The starting design is a 78-residue helical minibinder set against a methylated-DNA--[protein]-cysteine S-methyltransferase from Paraliobacillus. Every structure and outcome here comes from computation, and none from a measurement at the bench.

Target sequence: MEKLLYYDYLIKNDYTFLLVSSDKGLCYIGLFNTDKIFWNKWKNRYYPTYILKHDLTRVAAYKHELNAYLNGETTSLAIPLDLLGTNFQREVWHALQSIPYGETTSYSAVAEQINRPKAVRAVANAIAKNPLLIVVPCHRIISKTGNLTGFRSGLALKKWLLELESKKYTKSNEI

Starting binder: MKLFNLKGLSEKNKKDILELEKLMSGEKKNPPPLKEAEKRAERFYELARKAGSKDPNYGEYAFASMFYYAIVAARRKQ

Predicted complex (target, then binder):
Amino acid sequence: MEKLLYYDYLIKNDYTFLLVSSDKGLCYIGLFNTDKIFWNKWKNRYYPTYILKHDLTRVAAYKHELNAYLNGETTSLAIPLDLLGTNFQREVWHALQSIPYGETTSYSAVAEQINRPKAVRAVANAIAKNPLLIVVPCHRIISKTGNLTGFRSGLALKKWLLELESKKYTKSNEI
Amino acid sequence: MKLFNLKGLSEKNKKDILELEKLMSGEKKNPPPLKEAEKRAERFYELARKAGSKDPNYGEYAFASMFYYAIVAARRKQ
Repeated sequence: MEKLLYYDYLIKNDYTFLLVSSDKGLCYIGLFNTDKIFWNKWKNRYYPTYILKHDLTRVAAYKHELNAYLNGETTSLAIPLDLLGTNFQREVWHALQSIPYGETTSYSAVAEQINRPKAVRAVANAIAKNPLLIVVPCHRIISKTGNLTGFRSGLALKKWLLELESKKYTKSNEI
Repeated sequence: MKLFNLKGLSEKNKKDILELEKLMSGEKKNPPPLKEAEKRAERFYELARKAGSKDPNYGEYAFASMFYYAIVAARRKQ
């Protein structure tokens, strides 16, 4: 019996997002052309024997929700995740998920939140290895001086996501 | 771009992968027609599936399948 991962693409502006799902949920979101090396390392580590199948139906609901987010139509995403990583990586990524839409914080604040205040470099490394852009909101981490720093799929995407969220950061957060 | 190992590939598959390299670099501006891109994506998917993940050509087949499906997705957006 074949072991399958299912994928499709979400096109928004000039960005092509690769969406990959296992039977447990969405396990990868990234720009298709940005880092083939990162994609290959992730796939080989977590799903080495799985065959990739293009499938328009398995990710359709996730694609719909992500498209609404990218259009500025919603501030929340309810997508089941298959979040694969080390225990430390998952601690960091769960801390990222607590950052509200339209807000930002620092690498050191994340390190403090997970009770590892001296581990800022390790936190930054974990954030750079986030397999699920947007839904694990690594774009919401900036330096304390407000500078955009490191982002797996390029600073242009990070800036665009931050600008998108600032336009929707108003009355929706009051409810 | 040196992401493809063409050793052991059929001439048809080499041609289609070399076209992908030209599309990725911008040397070629016009992707294949939608129906042809779908056909190529399906062919490379079947090659990857039959080869299995331990075959030295699996990665090239899988990536070619994914790339041609990305072309399909972009064309359907238009």

The binder lays helix 3 across several target strands. Binder M66 sits among target Y7, L18, F32, W39 and L52, and its backbone hydrogen bonds to target Y9. Along the same helix, F63, F67 and A70 meet target F32, Y58 rests on target I51, and K77 reaches target I11. From helix 2, binder Y45 lies against target K53, and binder R49 forms a salt bridge with target E2. Each step is compared with the template, the best design so far.

Step 1 is F67V, and the prediction is no gain, no loss. Both phenylalanine and valine touch target F32 from helix 3, which suggests that this contact does not need an aromatic ring. The starting design remains the template.

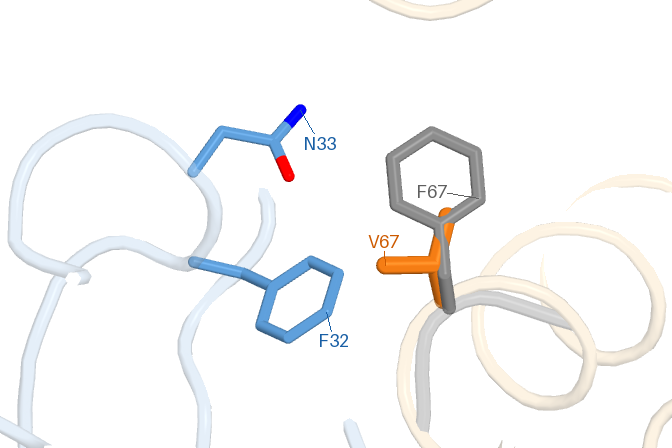
F67V beside target F32 and N33, with the old side chain in gray, the new one in orange and target residues in blue. Only one of the repeated predictions is pictured each time, with dashes for its possible hydrogen bonds; only those that persist from model to model count as bonds in the text.

In step 2, A48S does not appreciably alter predicted binding. Neither alanine nor serine keeps a contact with the target from this helix 2 position, so the added hydroxyl has no evident partner across the interface. The substitution is not carried forward.

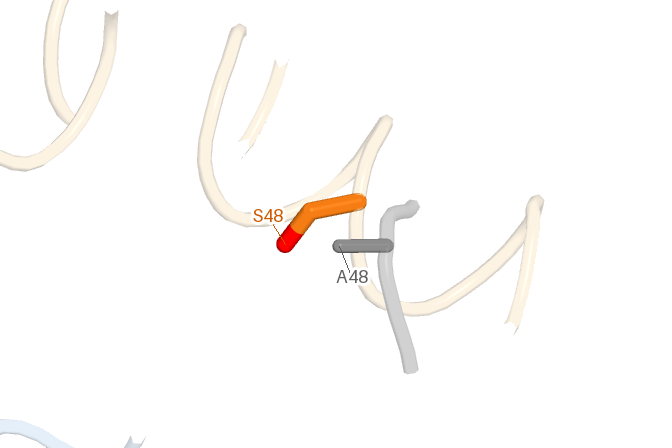
A48S on the binder, with no target residue near enough to be drawn.

Step 3 introduces A62Q, which greatly increases predicted affinity. Alanine at this helix 3 position has no lasting contact with the target. Glutamine reaches target L52, lies against it and hydrogen bonds to its backbone. Nearby, binder Y45 gains a contact with target I51, and binder Y58 gains a hydrogen bond to the backbone of target Y50.

A side-chain amide can both donate and accept hydrogen bonds, making it a natural partner for exposed strand backbone. That pairing probably underlies the gain, and the variant becomes the template.

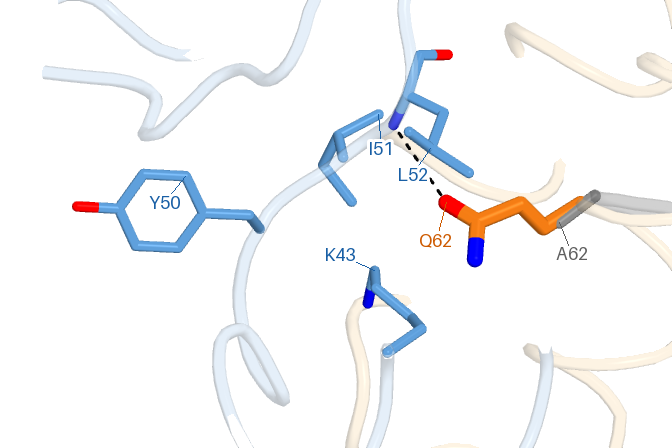
A62Q with target K43, Y50, I51 and L52.

Step 4 combines S53A/F63R/K77E, and in the model this variant seems to bind about as strongly as the template. In a binder loop, S53 only grazes target P48 and T49, whereas alanine settles against that threonine. Binder F63 lies on target F32 and K36, but arginine merely brushes target N40. Binder position 77 keeps its contact with target I11 despite the charge reversal. The substitutions may each matter little, or their effects may cancel. None is kept.

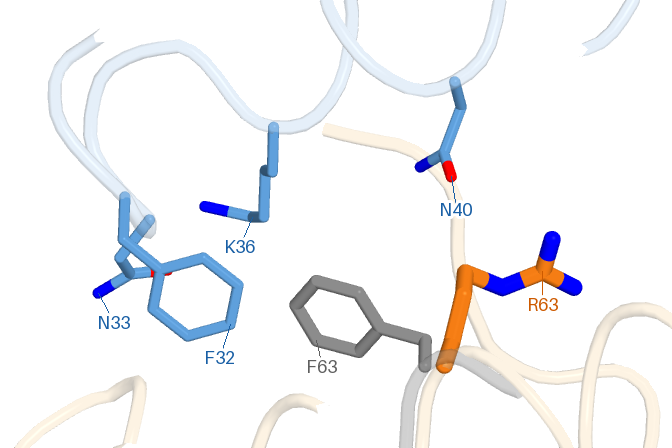
F63R with target F32, N33, K36 and N40.

Step 5 tests Y58F, and predicted affinity goes up. Removing the hydroxyl costs the hydrogen bond to the backbone of target Y50, but the ring stays on target I51, and binder S53 now rests against target T49.

A polar group must give up water to enter an interface, and its new hydrogen bond does not always repay that cost. This may be such a case, with the ring doing the useful work. F58 joins Q62 in the template.

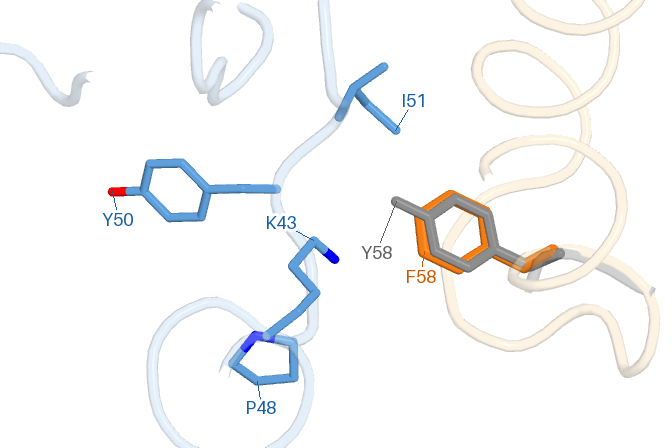
Y58F with target K43, P48, Y50 and I51.

Step 6 builds A73F from the template, and it is predicted to be the weaker binder. Alanine on helix 3 touches target Y9, while phenylalanine extends to target L10 and I11 as well. Binder M24 also picks up target N33, and binder Q62 bonds to the backbone of target Y50. These added contacts do not explain the loss, though the ring may crowd a spot where the helix lies close to the target. A73 stays.

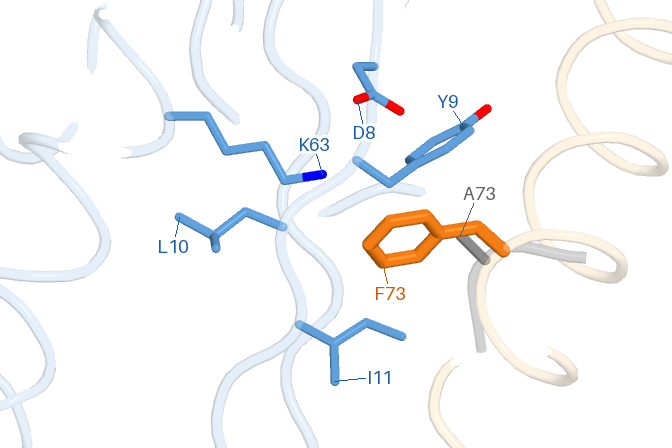
A73F with target D8, Y9, L10, I11 and K63.

Step 7 is M66Y, a variant expected to bind the target worse. Tyrosine keeps methionine's contacts with target Y7, F32, W39 and L52, along with the backbone hydrogen bond to target Y9. It adds hydrogen bonds to target W39 and N40, and binder Q62 gains one to the backbone of target Y50. However, the contact with target L18 disappears, and binder F63 comes off target F32 and K36. A flexible methionine can probably follow the shape of this hydrophobic pocket better than a rigid ring can. The variant is dropped.

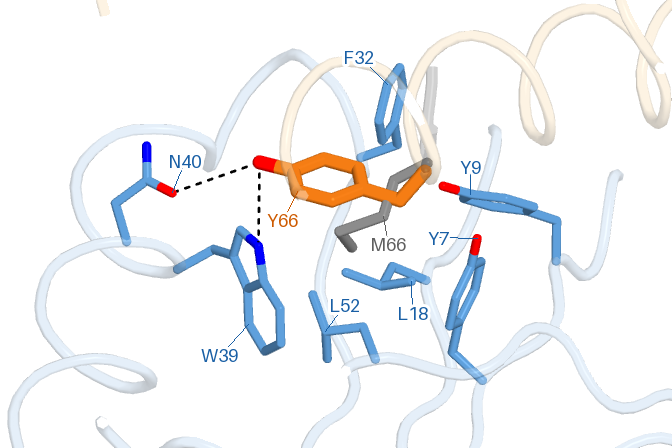
M66Y among target Y7, Y9, L18, F32, W39, N40 and L52.

In step 8, R49W/F58L/F63I sharply reduces predicted binding. At binder position 49, tryptophan spreads over target E2, L4 and I51 but cannot make arginine's salt bridge. Binder L58 still touches target I51, now without a ring, and binder I63 leaves target F32 and K36 for a glancing contact with target N40. Elsewhere, binder M1, L3 and M24 gain contacts with target I37, N40 and N33, respectively. The missing rings or salt bridge could be responsible, but the combination does not separate them. The template is unchanged.

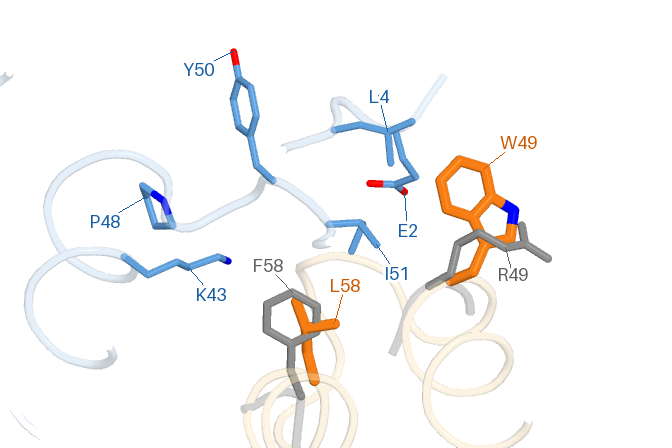
R49W/F58L with target E2, L4, K43, P48, Y50 and I51.

Step 9 introduces M66N, which greatly decreases predicted affinity. The model can no longer place the binder reliably, so there are no new contacts to read. Methionine sits among the aromatic and aliphatic side chains of target Y7, L18, F32, W39 and L52. The shorter, polar asparagine would presumably leave that pocket underfilled and be costly to bury there. M66 is retained.

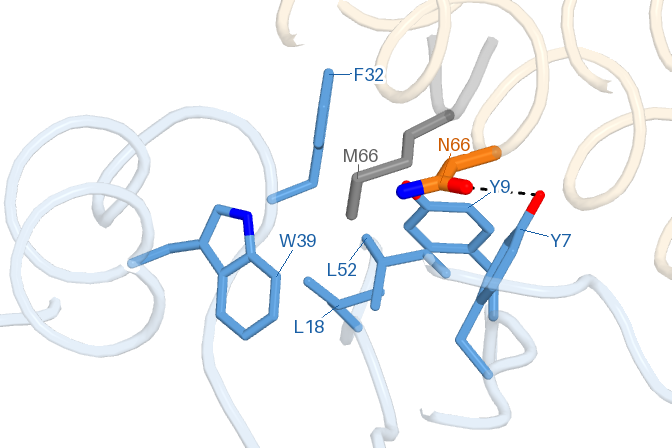
M66N with target Y7, Y9, L18, F32, W39 and L52.

Step 10 combines R49L/Q62N/F63H, and in the model this variant seems to bind more strongly than the template. Binder L49 trades the salt bridge with target E2 for hydrophobic contact with target I51. Binder N62, a methylene shorter than glutamine, hydrogen bonds to the backbone of target Y50 as well as L52, and lies against target I51 and L52. Binder H63 gives up target F32 and K36 to meet target W39, with which it forms a hydrogen bond.

Farther away, binder L3 reaches target N40, binder M24 touches target N33 and bonds to it through its own backbone, and binder M66 loses target F32. The fuller backbone pairing is an appealing explanation, but no substitution can be credited alone. All three enter the template.

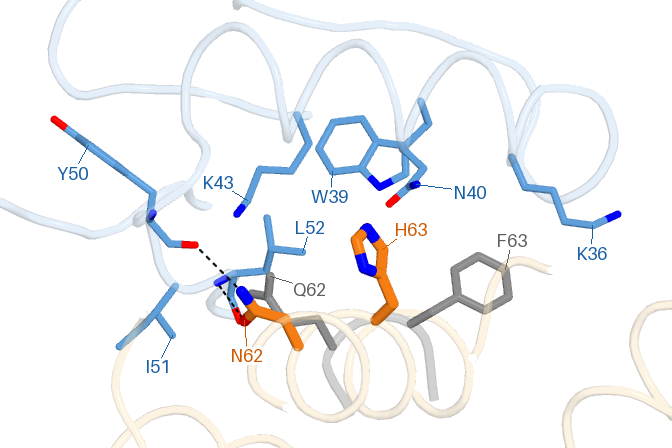
Q62N/F63H with target K36, W39, N40, K43, Y50, I51 and L52.

Step 11 tests A70N, and predicted affinity goes down. Asparagine on helix 3 touches target Y9 and F32 just as alanine does, but binder M24 no longer rests on target N33, nor binder F58 on target Y50. The amide finds no hydrogen bond to the target here, and its extra bulk may nudge the binder out of position. The template keeps A70.

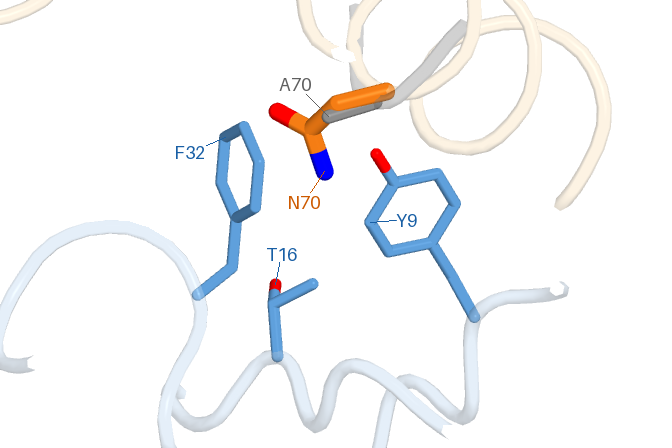
A70N with target Y9, T16 and F32.

Step 12 builds A74V from the template, and it is predicted to be neither stronger nor weaker. Alanine only skims target I11, and valine skims target I11 and T16, while binder M24 gains a contact with target F32. This part of helix 3 appears too peripheral for a little more hydrophobic surface to matter, and the substitution is set aside.

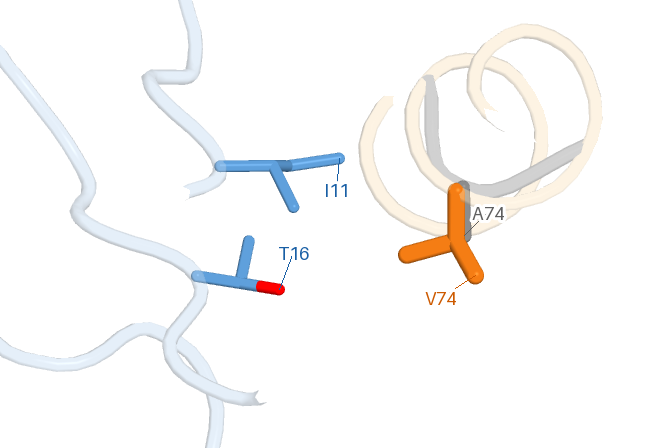
A74V with target I11 and T16.

Step 13 is M66Y/Y69F/A70I, a variant computed to bind the target worse. This time binder Y66 keeps target L18, adds target F32 and hydrogen bonds to target W39, but its backbone bond to target Y9 is gone. Binder F69 adds target Y9 to its neighbors, and binder I70 adds target Y7. Binder H63 switches its hydrogen bond from target W39 to N40, and binder F67 reaches target N33.

The result agrees with step 7, although the bulkier I70 or the change to F69 could also contribute. As in step 6, touching more of the target need not mean fitting it better. None of these is kept.

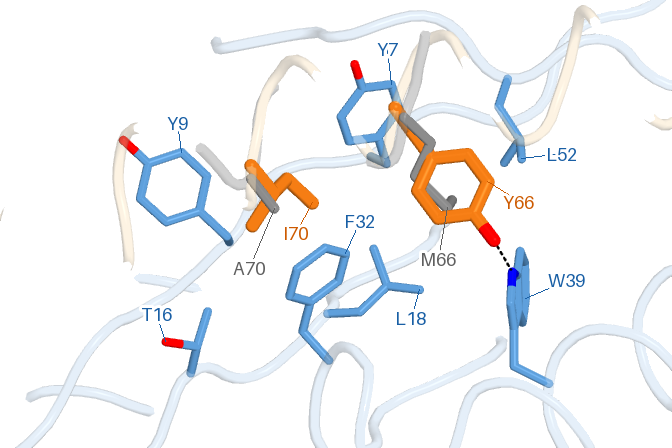
M66Y/A70I with target Y7, Y9, T16, L18, F32, W39 and L52.

In step 14, L49I leaves predicted binding about where it was. Both isomers lie against target I51, so this contact seems indifferent to where the side chain branches. Binder L3, M24 and S53 gain contacts with target K36, F32 and E2, respectively, without evident benefit. L49 stays.

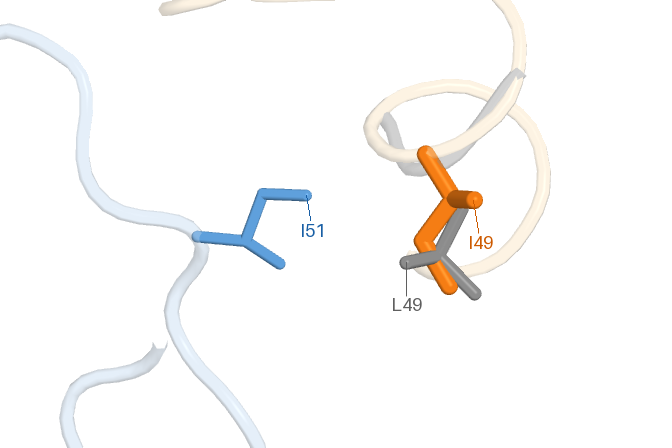
L49I beside target I51.

Step 15 introduces N62L, which greatly decreases predicted affinity. The variant has no reliable placement on the target, so the explanation rests on what is removed. Leucine is close to asparagine in size, but its side chain cannot hydrogen bond to the backbone of target Y50 and L52. Together with step 3, this points to the amide as the important feature at binder position 62. N62 is retained.

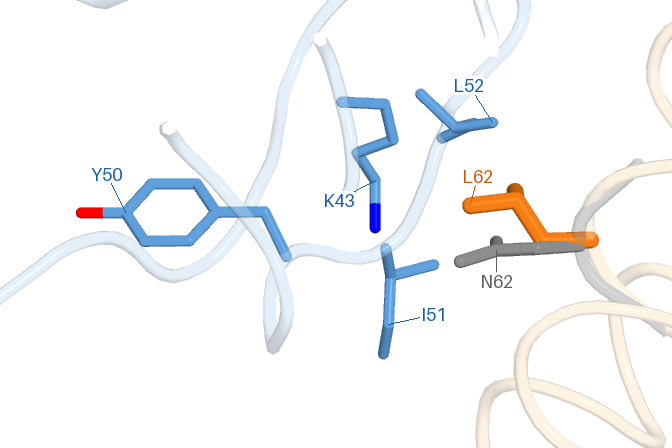
N62L laid onto the template's pose, with target K43, Y50, I51 and L52.

Step 16 makes Y69W, and in the model this variant seems to bind about as strongly as the template. Either ring lies against target Y7 and H54. Binder M66 gains a backbone hydrogen bond to target Y7, while binder M24 loses touch with target K36. The site apparently has room for a larger aromatic without rewarding it, and Y69 stays.

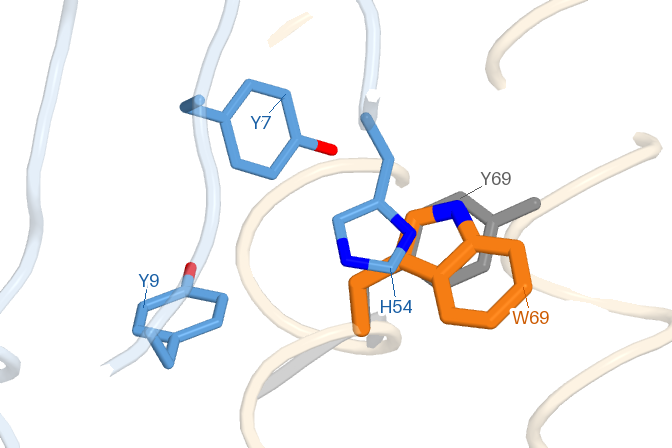
Y69W with target Y7, Y9 and H54.

The best design overall is the template from step 10. It differs from the start by R49L/Y58F/A62N/F63H and is predicted to bind far better.

Final binder: MKLFNLKGLSEKNKKDILELEKLMSGEKKNPPPLKEAEKRAERFYELALKAGSKDPNFGEYNHASMFYYAIVAARRKQ

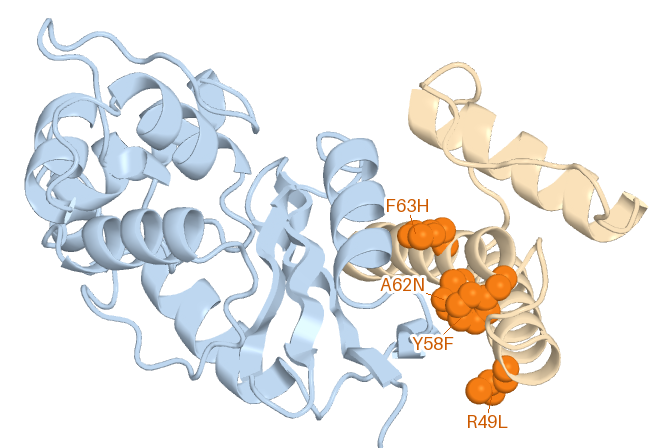
The whole final complex, with the target in pale blue, the binder in pale orange and the side chains that differ from the start as orange spheres.

Against this target, the predictions favor an interface carried by binder helix 3, especially positions 62 and 66. Position 62 calls for an amide that can pair with the target backbone around Y50 and L52. Position 66 does best, among the residues tried, with a flexible, hydrophobic methionine in the pocket formed by target Y7, L18, W39 and L52. Phenylalanine is preferred to tyrosine at binder position 58, against target I51, and small alanines suit binder positions 70 and 73, against target Y9. Leucine or isoleucine at binder position 49 and histidine at 63 fit this arrangement, though their advantage over the starting residues is never isolated. Binder positions 48, 67, 69 and 74 tolerate the single substitutions tried without gaining from them.

The predictions argue against a nonpolar side chain at binder position 62, a short polar residue or a tyrosine at 66, and added bulk at 70 or 73, even when the larger residue makes new contacts.